Biochemist: How does a small helical binder grip a surface that mixes aromatic rings with flexible, positively charged side chains? That is the problem at this site on a DUF4198 domain-containing protein from Flavobacterium.

The target sequence is: MKVTFLTLALVLGFNAFAQTHQLVKHDGVAHQVNFIKHENNVIHYSQPGSHEHHKISSHAVASLKDLKSAEHKTVSHKVAVSSKADYHKVQVLHHQDHAVGLKKVATFKGQLNRAKGISSAEQFEHTKRSVKYKAAAQGYPFVAINKKNNGTYEAIAYTY

The starting 64-residue minibinder is: SLKERLEALEEFMENFLVPYFSIVDRLEREGSDDAKEAIAQLNLKHFEIYFKLVDEYAALKKAL

Modelled complex:
């Protein structure tokens, strides 16, 4: 009787190391994971049965549920972009980790346009708005923008 | 010549932005909800025209 309970506790204890949270992505896919931390718009986790460290952008994740406590945390809201009128909703990603778990769907290229009496910062704000407009026209909620040394830019659009 | 047309378009595009920035700056300084909406509507019209100019520039440059 006592040996049976100890054996069962050991088996249950080993199984309890497999996962701690349910991670639900905005594409509707749910994953059971070992949650590590959520910092700087990145969720750090490992897969059940693995110690390998993985990252996913908070932008790609709808929610986390603690499987032990049943506590539920909203991680991010889905960005709804359906037309160019939604350009202001398009999010500019500032770090490569913030695109992890999102789907690359387009690349835009162009010139960094200058105007007399306009600062480089104002010119770059115009470039960001123009990229957001192009992304919104195609229904894409996320962009990452890279300035090139030759007076051009390249932007990558992402969706869920 | 195509080169002269390209240079004229470049000059136009560089100067096209000046009144846009002036208007946006004025409305941003006002900062009212009406000014914010006016900026949003201005941007929709501005970028429609802007990308037509960018497309024409690319076509002329390619033809050279």
């Amino acid at each position: 009787m006592k040996v049976t309970f100890l054996t069962l506790a050991l088996v249950l204890g080993f199984n309890a190391f497999a996962q701690t949270h349910q991670l639900v992505k905005h594409d509707g896919v749910a994953h059971q994971v070992n949650f590590i931390k959520h910092e700087n718009n990145v969720i750090h986790y490992s897969q059940p049965g693995s110690h390998e460290h993985h990252k996913i952008s908070s932008h790609a994740v709808a929610s986390l549920k603690d499987l032990k406590s049943a506590e539920h945390k909203t991680v991010s809201h889905k960005v709804a972009v359906s037309s160019k009128a939604d350009y202001h909703k398009v999010q500019v990603l500032h770090h490569q980790d913030h695109a992890v778990g999102l789907k690359k769907v387009a690349t835009f290229k162009g010139q960094l346009n200058r105007a007399k009496g306009i600062s480089s910062a104002e010119q770059f704000e115009h470039t960001k708005r123009s990229v957001k407009y192009k992304a919104a026209a195609q229904g894409y909620p996320f962009v990452a923008i890279n300035k090139k040394n030759n007076g051009t830019y390249e932007a990558i659009a992402y969706t869920y | 010549s195509l080169k002269e047309r390209l240079e004229a378009l470049e000059e136009f595009m560089e100067n096209f932005l000046v009144p846009y920035f002036s208007i946006v700056d004025r409305l941003e300084r006002e900062g009212s909800d009406d000014a914010k909406e006016a900026i949003a509507q201005l941007n929709l019209k501005h970028f429609e025209i802007y990308f037509k100019l960018v497309d024409e520039y690319a076509a002329l440059k390619k033809a050279l």

Structural biologist: It has to cover the rings while leaving the charges access to water or a partner. At the start, binder helix 1 lies against target A115, I118, E122, H126 and R129, while helix 2 reaches from target Y87 to H126 and Y133. All structures and changes in binding discussed here are computed, and none has been confirmed by measurement. Each trial is compared with the reference, the best design so far.

Biochemist: What does the binder edit M13R do?

Structural biologist: It ranks far worse than the start. M13, on helix 1, only grazes target N113, and with arginine the binder cannot be placed reliably. A positive charge may be unwelcome near a target loop carrying R114 and K116.

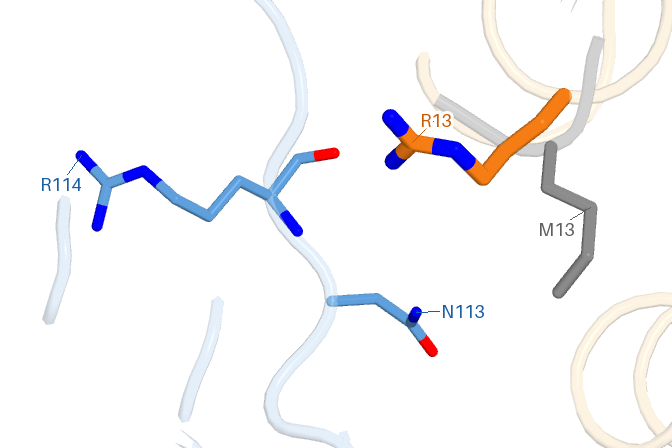
M13R is overlaid on the earlier design's pose, with the old side chain gray, the new one orange, and target N113 and R114 blue. Each close-up shows one of several predicted models, with close polar atoms joined by dashes; only those that persist from model to model count as bonds in the text.

Biochemist: How about V18L, on the same helix?

Structural biologist: That variant is a far poorer predicted binder. The valine brushes target A115 and K116, whereas leucine leaves no dependable model of the complex. There may be too little room for a longer side chain.

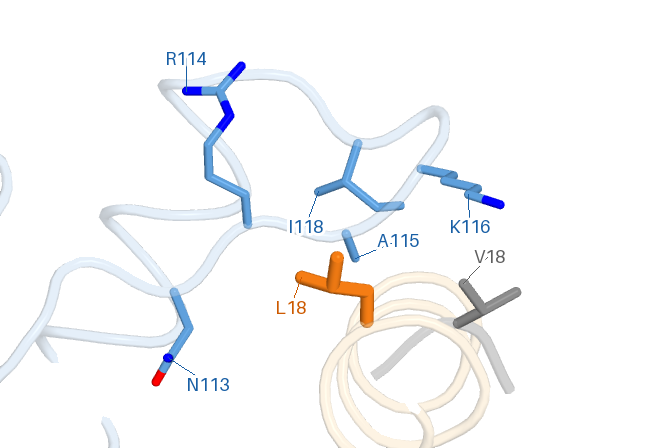
V18L is overlaid on the earlier pose beside target N113, R114, A115, K116 and I118.

Biochemist: And I39T, on helix 2?

Structural biologist: It ranks far worse. Binder I39 has only a marginal contact with target Y87, yet threonine leaves the binding arrangement uncertain. That contact hardly explains the loss, though threonine's greater polarity and lower helix propensity might unsettle the binder itself.

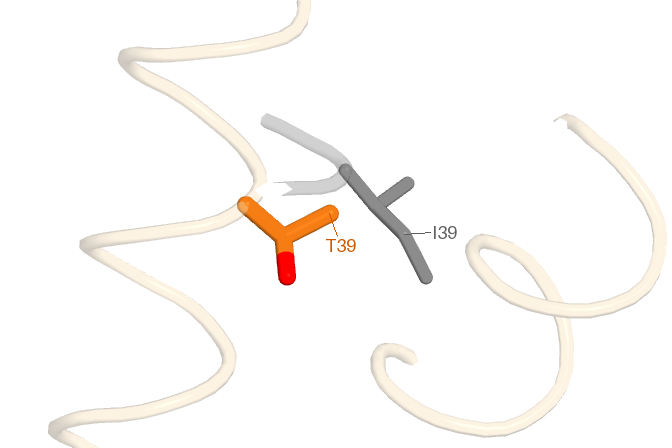
I39T is shown with no target residue near enough to draw.

Biochemist: What happens next door with A40I?

Structural biologist: This is expected to be a much stronger binder, and it becomes the reference. Alanine scarcely reaches target Y87, while isoleucine rests against target H88. The larger hydrocarbon probably fills space beside that ring, outweighing the loss of packing between binder Y50 and target N113.

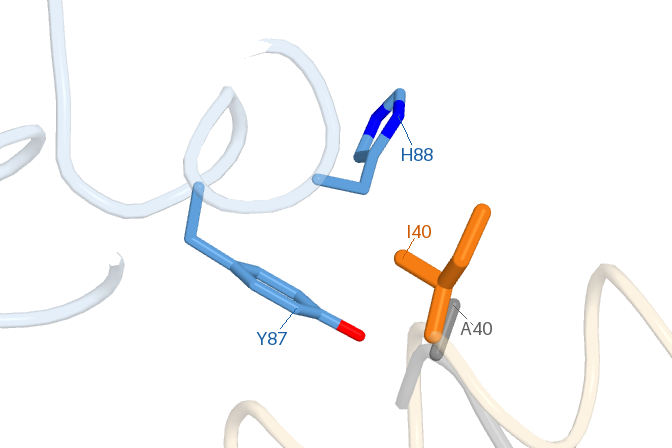
A40I is shown with target Y87 and H88.

Biochemist: With I40 in place, how does V18A fare?

Structural biologist: It ranks about the same, so the reference keeps valine. A faint contact with target K116 gives way to one with A115, and binder F21 gains packing against A115 too. Valine's extra methyl groups seem to add little.

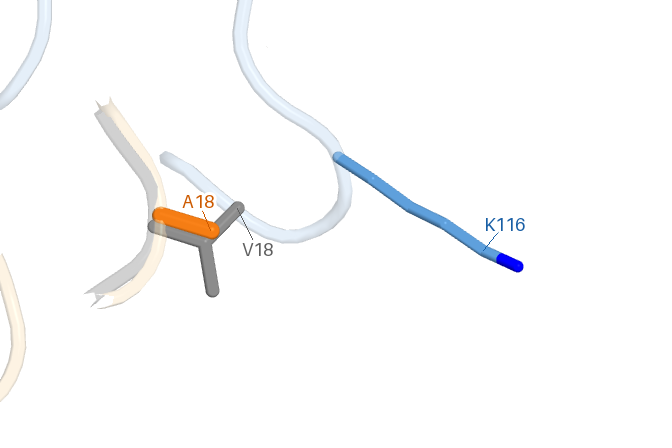
V18A appears beside target K116.

Biochemist: What about an acid there, V18E?

Structural biologist: It ranks far worse. Valine's light touch on target K116 is replaced by no credible bound arrangement, although glutamate could in principle pair with lysine. Together, the substitutions suggest that this position suits a small, nonpolar residue.

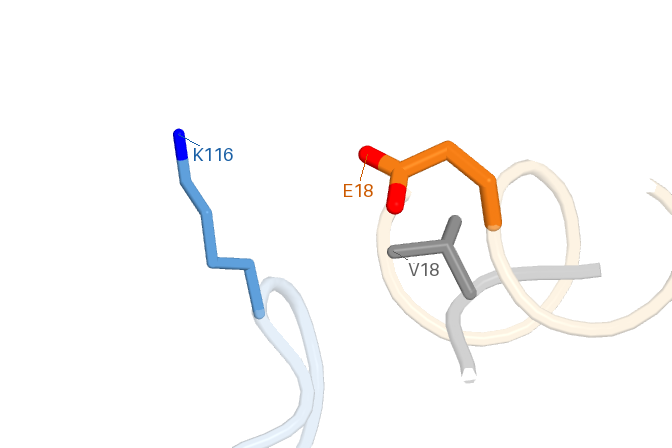
V18E appears beside target K116.

Biochemist: What comes of Y57E, toward the end of helix 2?

Structural biologist: It gives a better predicted binder and is carried forward. Neither side chain holds a steady target contact in this comparison. Elsewhere, binder E14 gains a salt bridge and a backbone-to-backbone hydrogen bond with target K116, and binder L17 meets target I118. The benefit may be indirect, or reflect added negative charge near a basic surface.

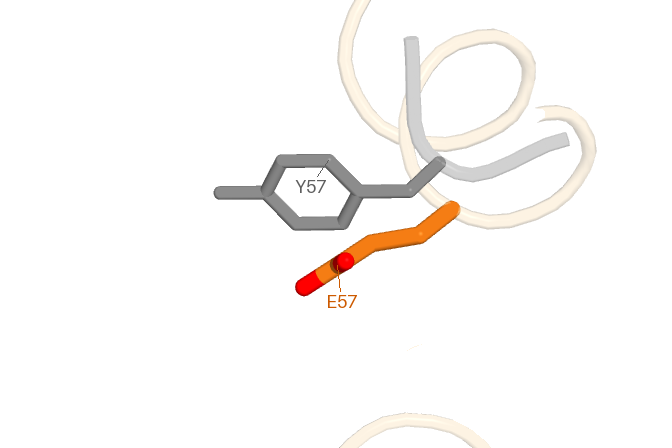
Y57E is shown with no target residue within drawing range.

Biochemist: How does I40V compare?

Structural biologist: It is expected to be a weaker binder. One carbon shorter, valine only skims target Y87 and H88, where isoleucine packs against H88. Binder E14 also loses its salt bridge, and binder L17 and V18 lose packing with target I118 and G117, respectively. As with alanine, insufficient reach is the likely trouble.

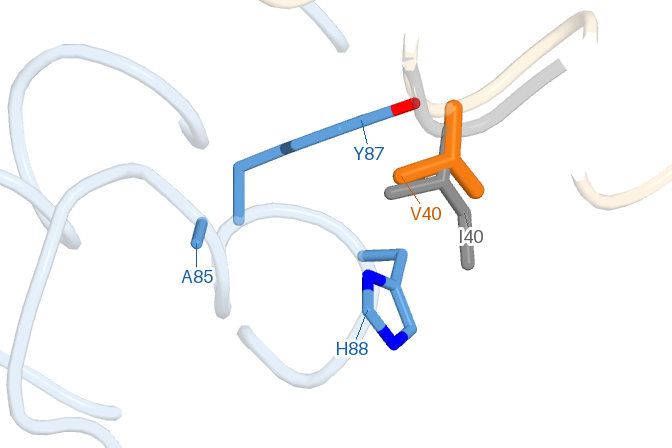
I40V is shown among target A85, Y87 and H88.

Biochemist: And E14Q, on helix 1?

Structural biologist: It ranks better and joins A40I/Y57E in the reference. Glutamate's packing and salt bridge with target K116 disappear, but glutamine hydrogen-bonds to the backbone of target R114 and K116. Its amide can donate hydrogen bonds, which a carboxylate cannot, and that may suit this loop. Binder L17 also trades target I118 and H126 for R114, binder F21 gains target Q123, and binder V18 loses target G117.

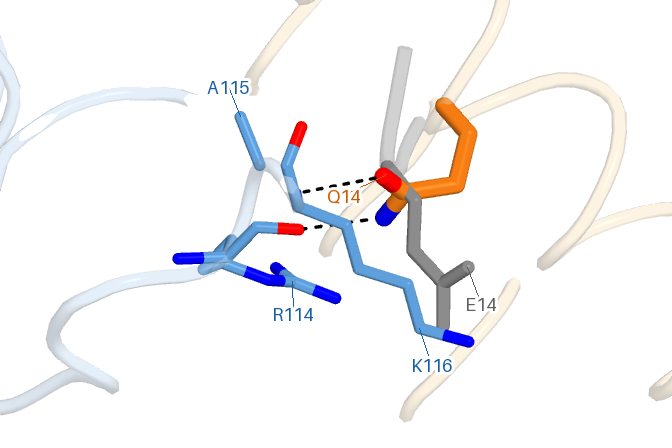
E14Q is shown alongside target R114, A115 and K116.

Biochemist: What is the effect of Y20N?

Structural biologist: The result is a far poorer predicted binder. From helix 1, Y20 lies against target H126 and hydrogen-bonds to target R129. With asparagine, no convincing complex emerges, perhaps because it is too short to do both jobs.

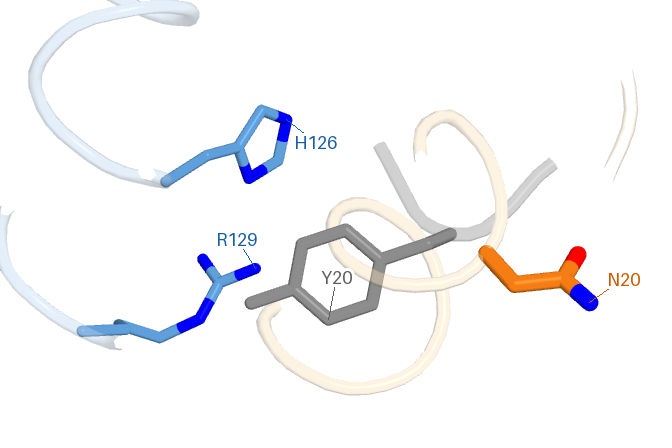
Y20N appears with target H126 and R129.

Biochemist: E57D keeps the charge. How does it do?

Structural biologist: It ranks worse. In the current reference, binder E57 does form a salt bridge with target R114, whereas the shorter aspartate finds no lasting partner. Binder L17 also loses R114, although binder Y50 gains packing and a hydrogen bond with target N113. Length appears to matter as well as charge.

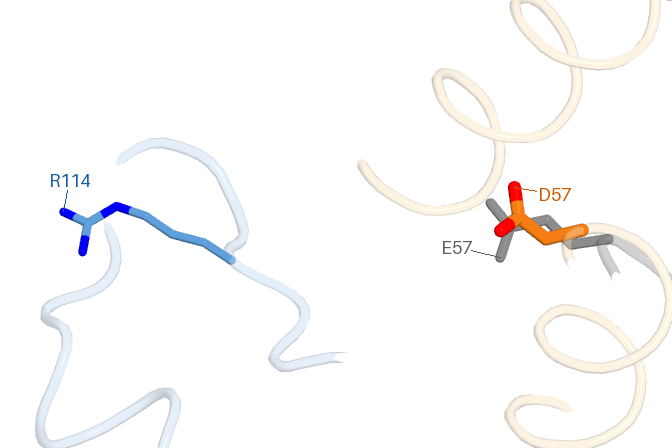
E57D appears with target R114.

Biochemist: What about swapping isomers on helix 2, with L44I?

Structural biologist: A weaker binder is expected. Leucine nestles among target K84, A85, Y87 and Y133, while isoleucine keeps only A85 and Y87, probably because it branches nearer the backbone. Binder L17 also shifts from target R114 to H126, and binder D25 comes close to the like charge of target E122.

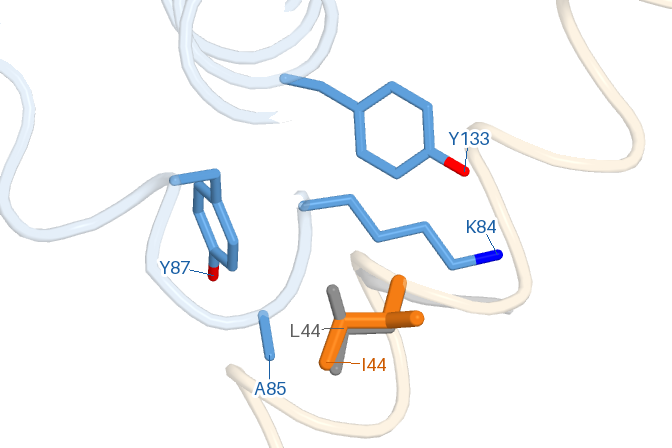
L44I is shown among target K84, A85, Y87 and Y133.

Biochemist: And L44K?

Structural biologist: That ranks far worse. Leucine's packing is gone, leaving a backbone hydrogen bond with target Y133, though binder L17 regains target H126. Lysine's charge is probably ill suited to a patch that includes target K84.

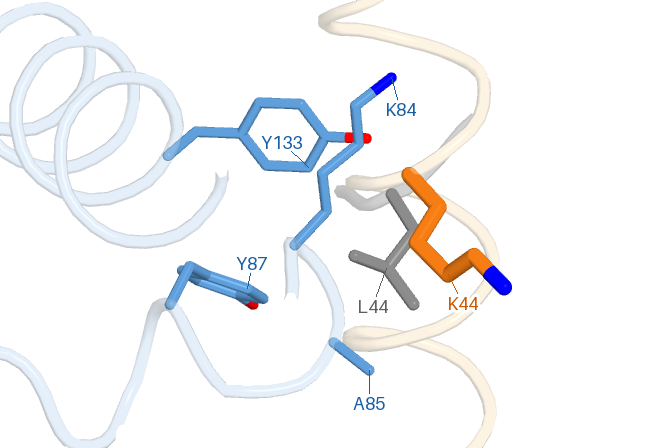
L44K is shown among target K84, A85, Y87 and Y133.

Biochemist: How does L17I turn out on helix 1?

Structural biologist: It is a poorer predicted binder. Isoleucine keeps leucine's contacts with target R114 and A115 and even adds H126. However, binder Q14 loses its hydrogen bond to target K116, binder F21 and I40 lose target Q123 and H88, respectively, and binder D25 approaches target E122. The altered shape may nudge the whole interface.

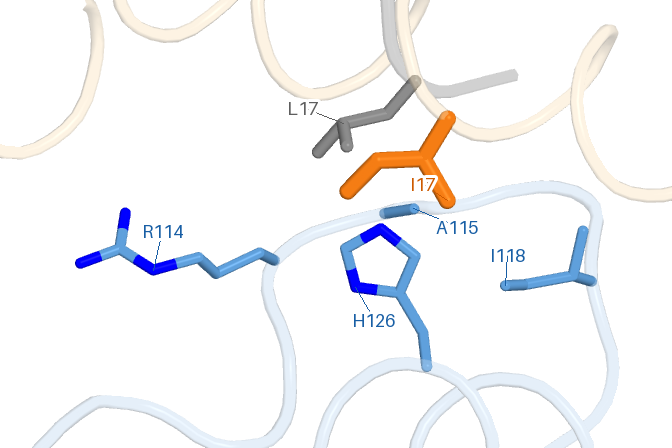
L17I is drawn with target R114, A115, I118 and H126.

Biochemist: What does V24E do?

Structural biologist: It is expected to be a much weaker binder. V24, on helix 1, just brushes target R129, and the glutamate variant has no trustworthy placement despite that potential partner. The contacts leave this loss unexplained.

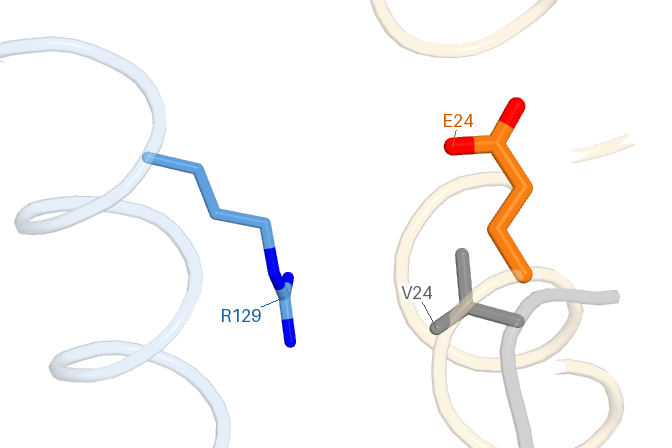
V24E is overlaid on the earlier pose beside target R129.

Biochemist: And a different ring, with Y20W?

Structural biologist: It ranks far worse. Tyrosine engages target H126 and R129, but tryptophan leaves the complex unresolved. Taken with asparagine, this suggests that the site needs tyrosine's particular combination of ring size and hydroxyl group.

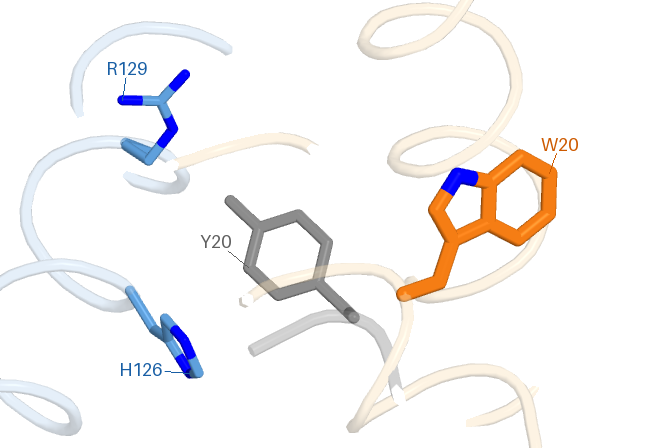
Y20W appears with target H126 and R129.

Biochemist: Which design is best overall?

Structural biologist: E14Q/A40I/Y57E, which ranks far better than the start and has a confidently predicted interface.

Its sequence is: SLKERLEALEEFMQNFLVPYFSIVDRLEREGSDDAKEAIIQLNLKHFEIYFKLVDEEAALKKAL

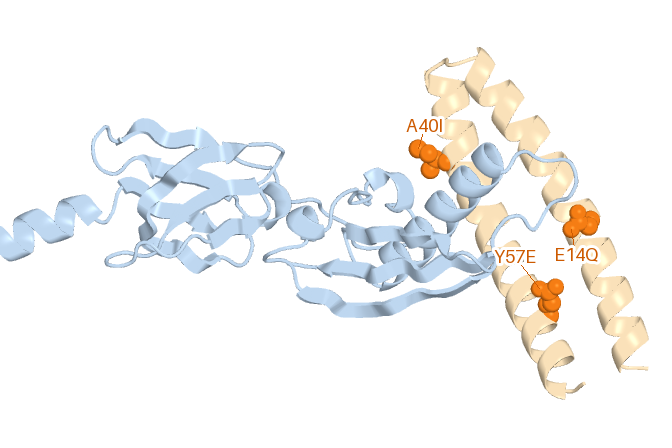
The final complex shows the target in pale blue, the binder in pale orange, and the E14Q/A40I/Y57E side chains as orange spheres.

Biochemist: So what does this target want from a binder?

Structural biologist: The predictions favor an aromatic center, with binder Y20, F21, F47, Y50 and F51 covering the target helix from E122 to K134, though only Y20 is varied here. Around it they favor precisely shaped hydrocarbons: leucine at binder positions 17 and 44, and isoleucine at 40, reaching target H88.

Polar contacts complete the modelled interface. Binder Q14 bonds to the target loop's backbone, binder N43 and H46 to target Y87 and H126, and binder E28 and E57 pair with target R129 and R114, respectively.

The predictions disfavor bulk at binder position 18, shorter side chains at 40 or 57, threonine at 39, and replacing Y20. They also disfavor the charges tried at 13, 18, 24 and 44, even where an opposite charge lies nearby on the target.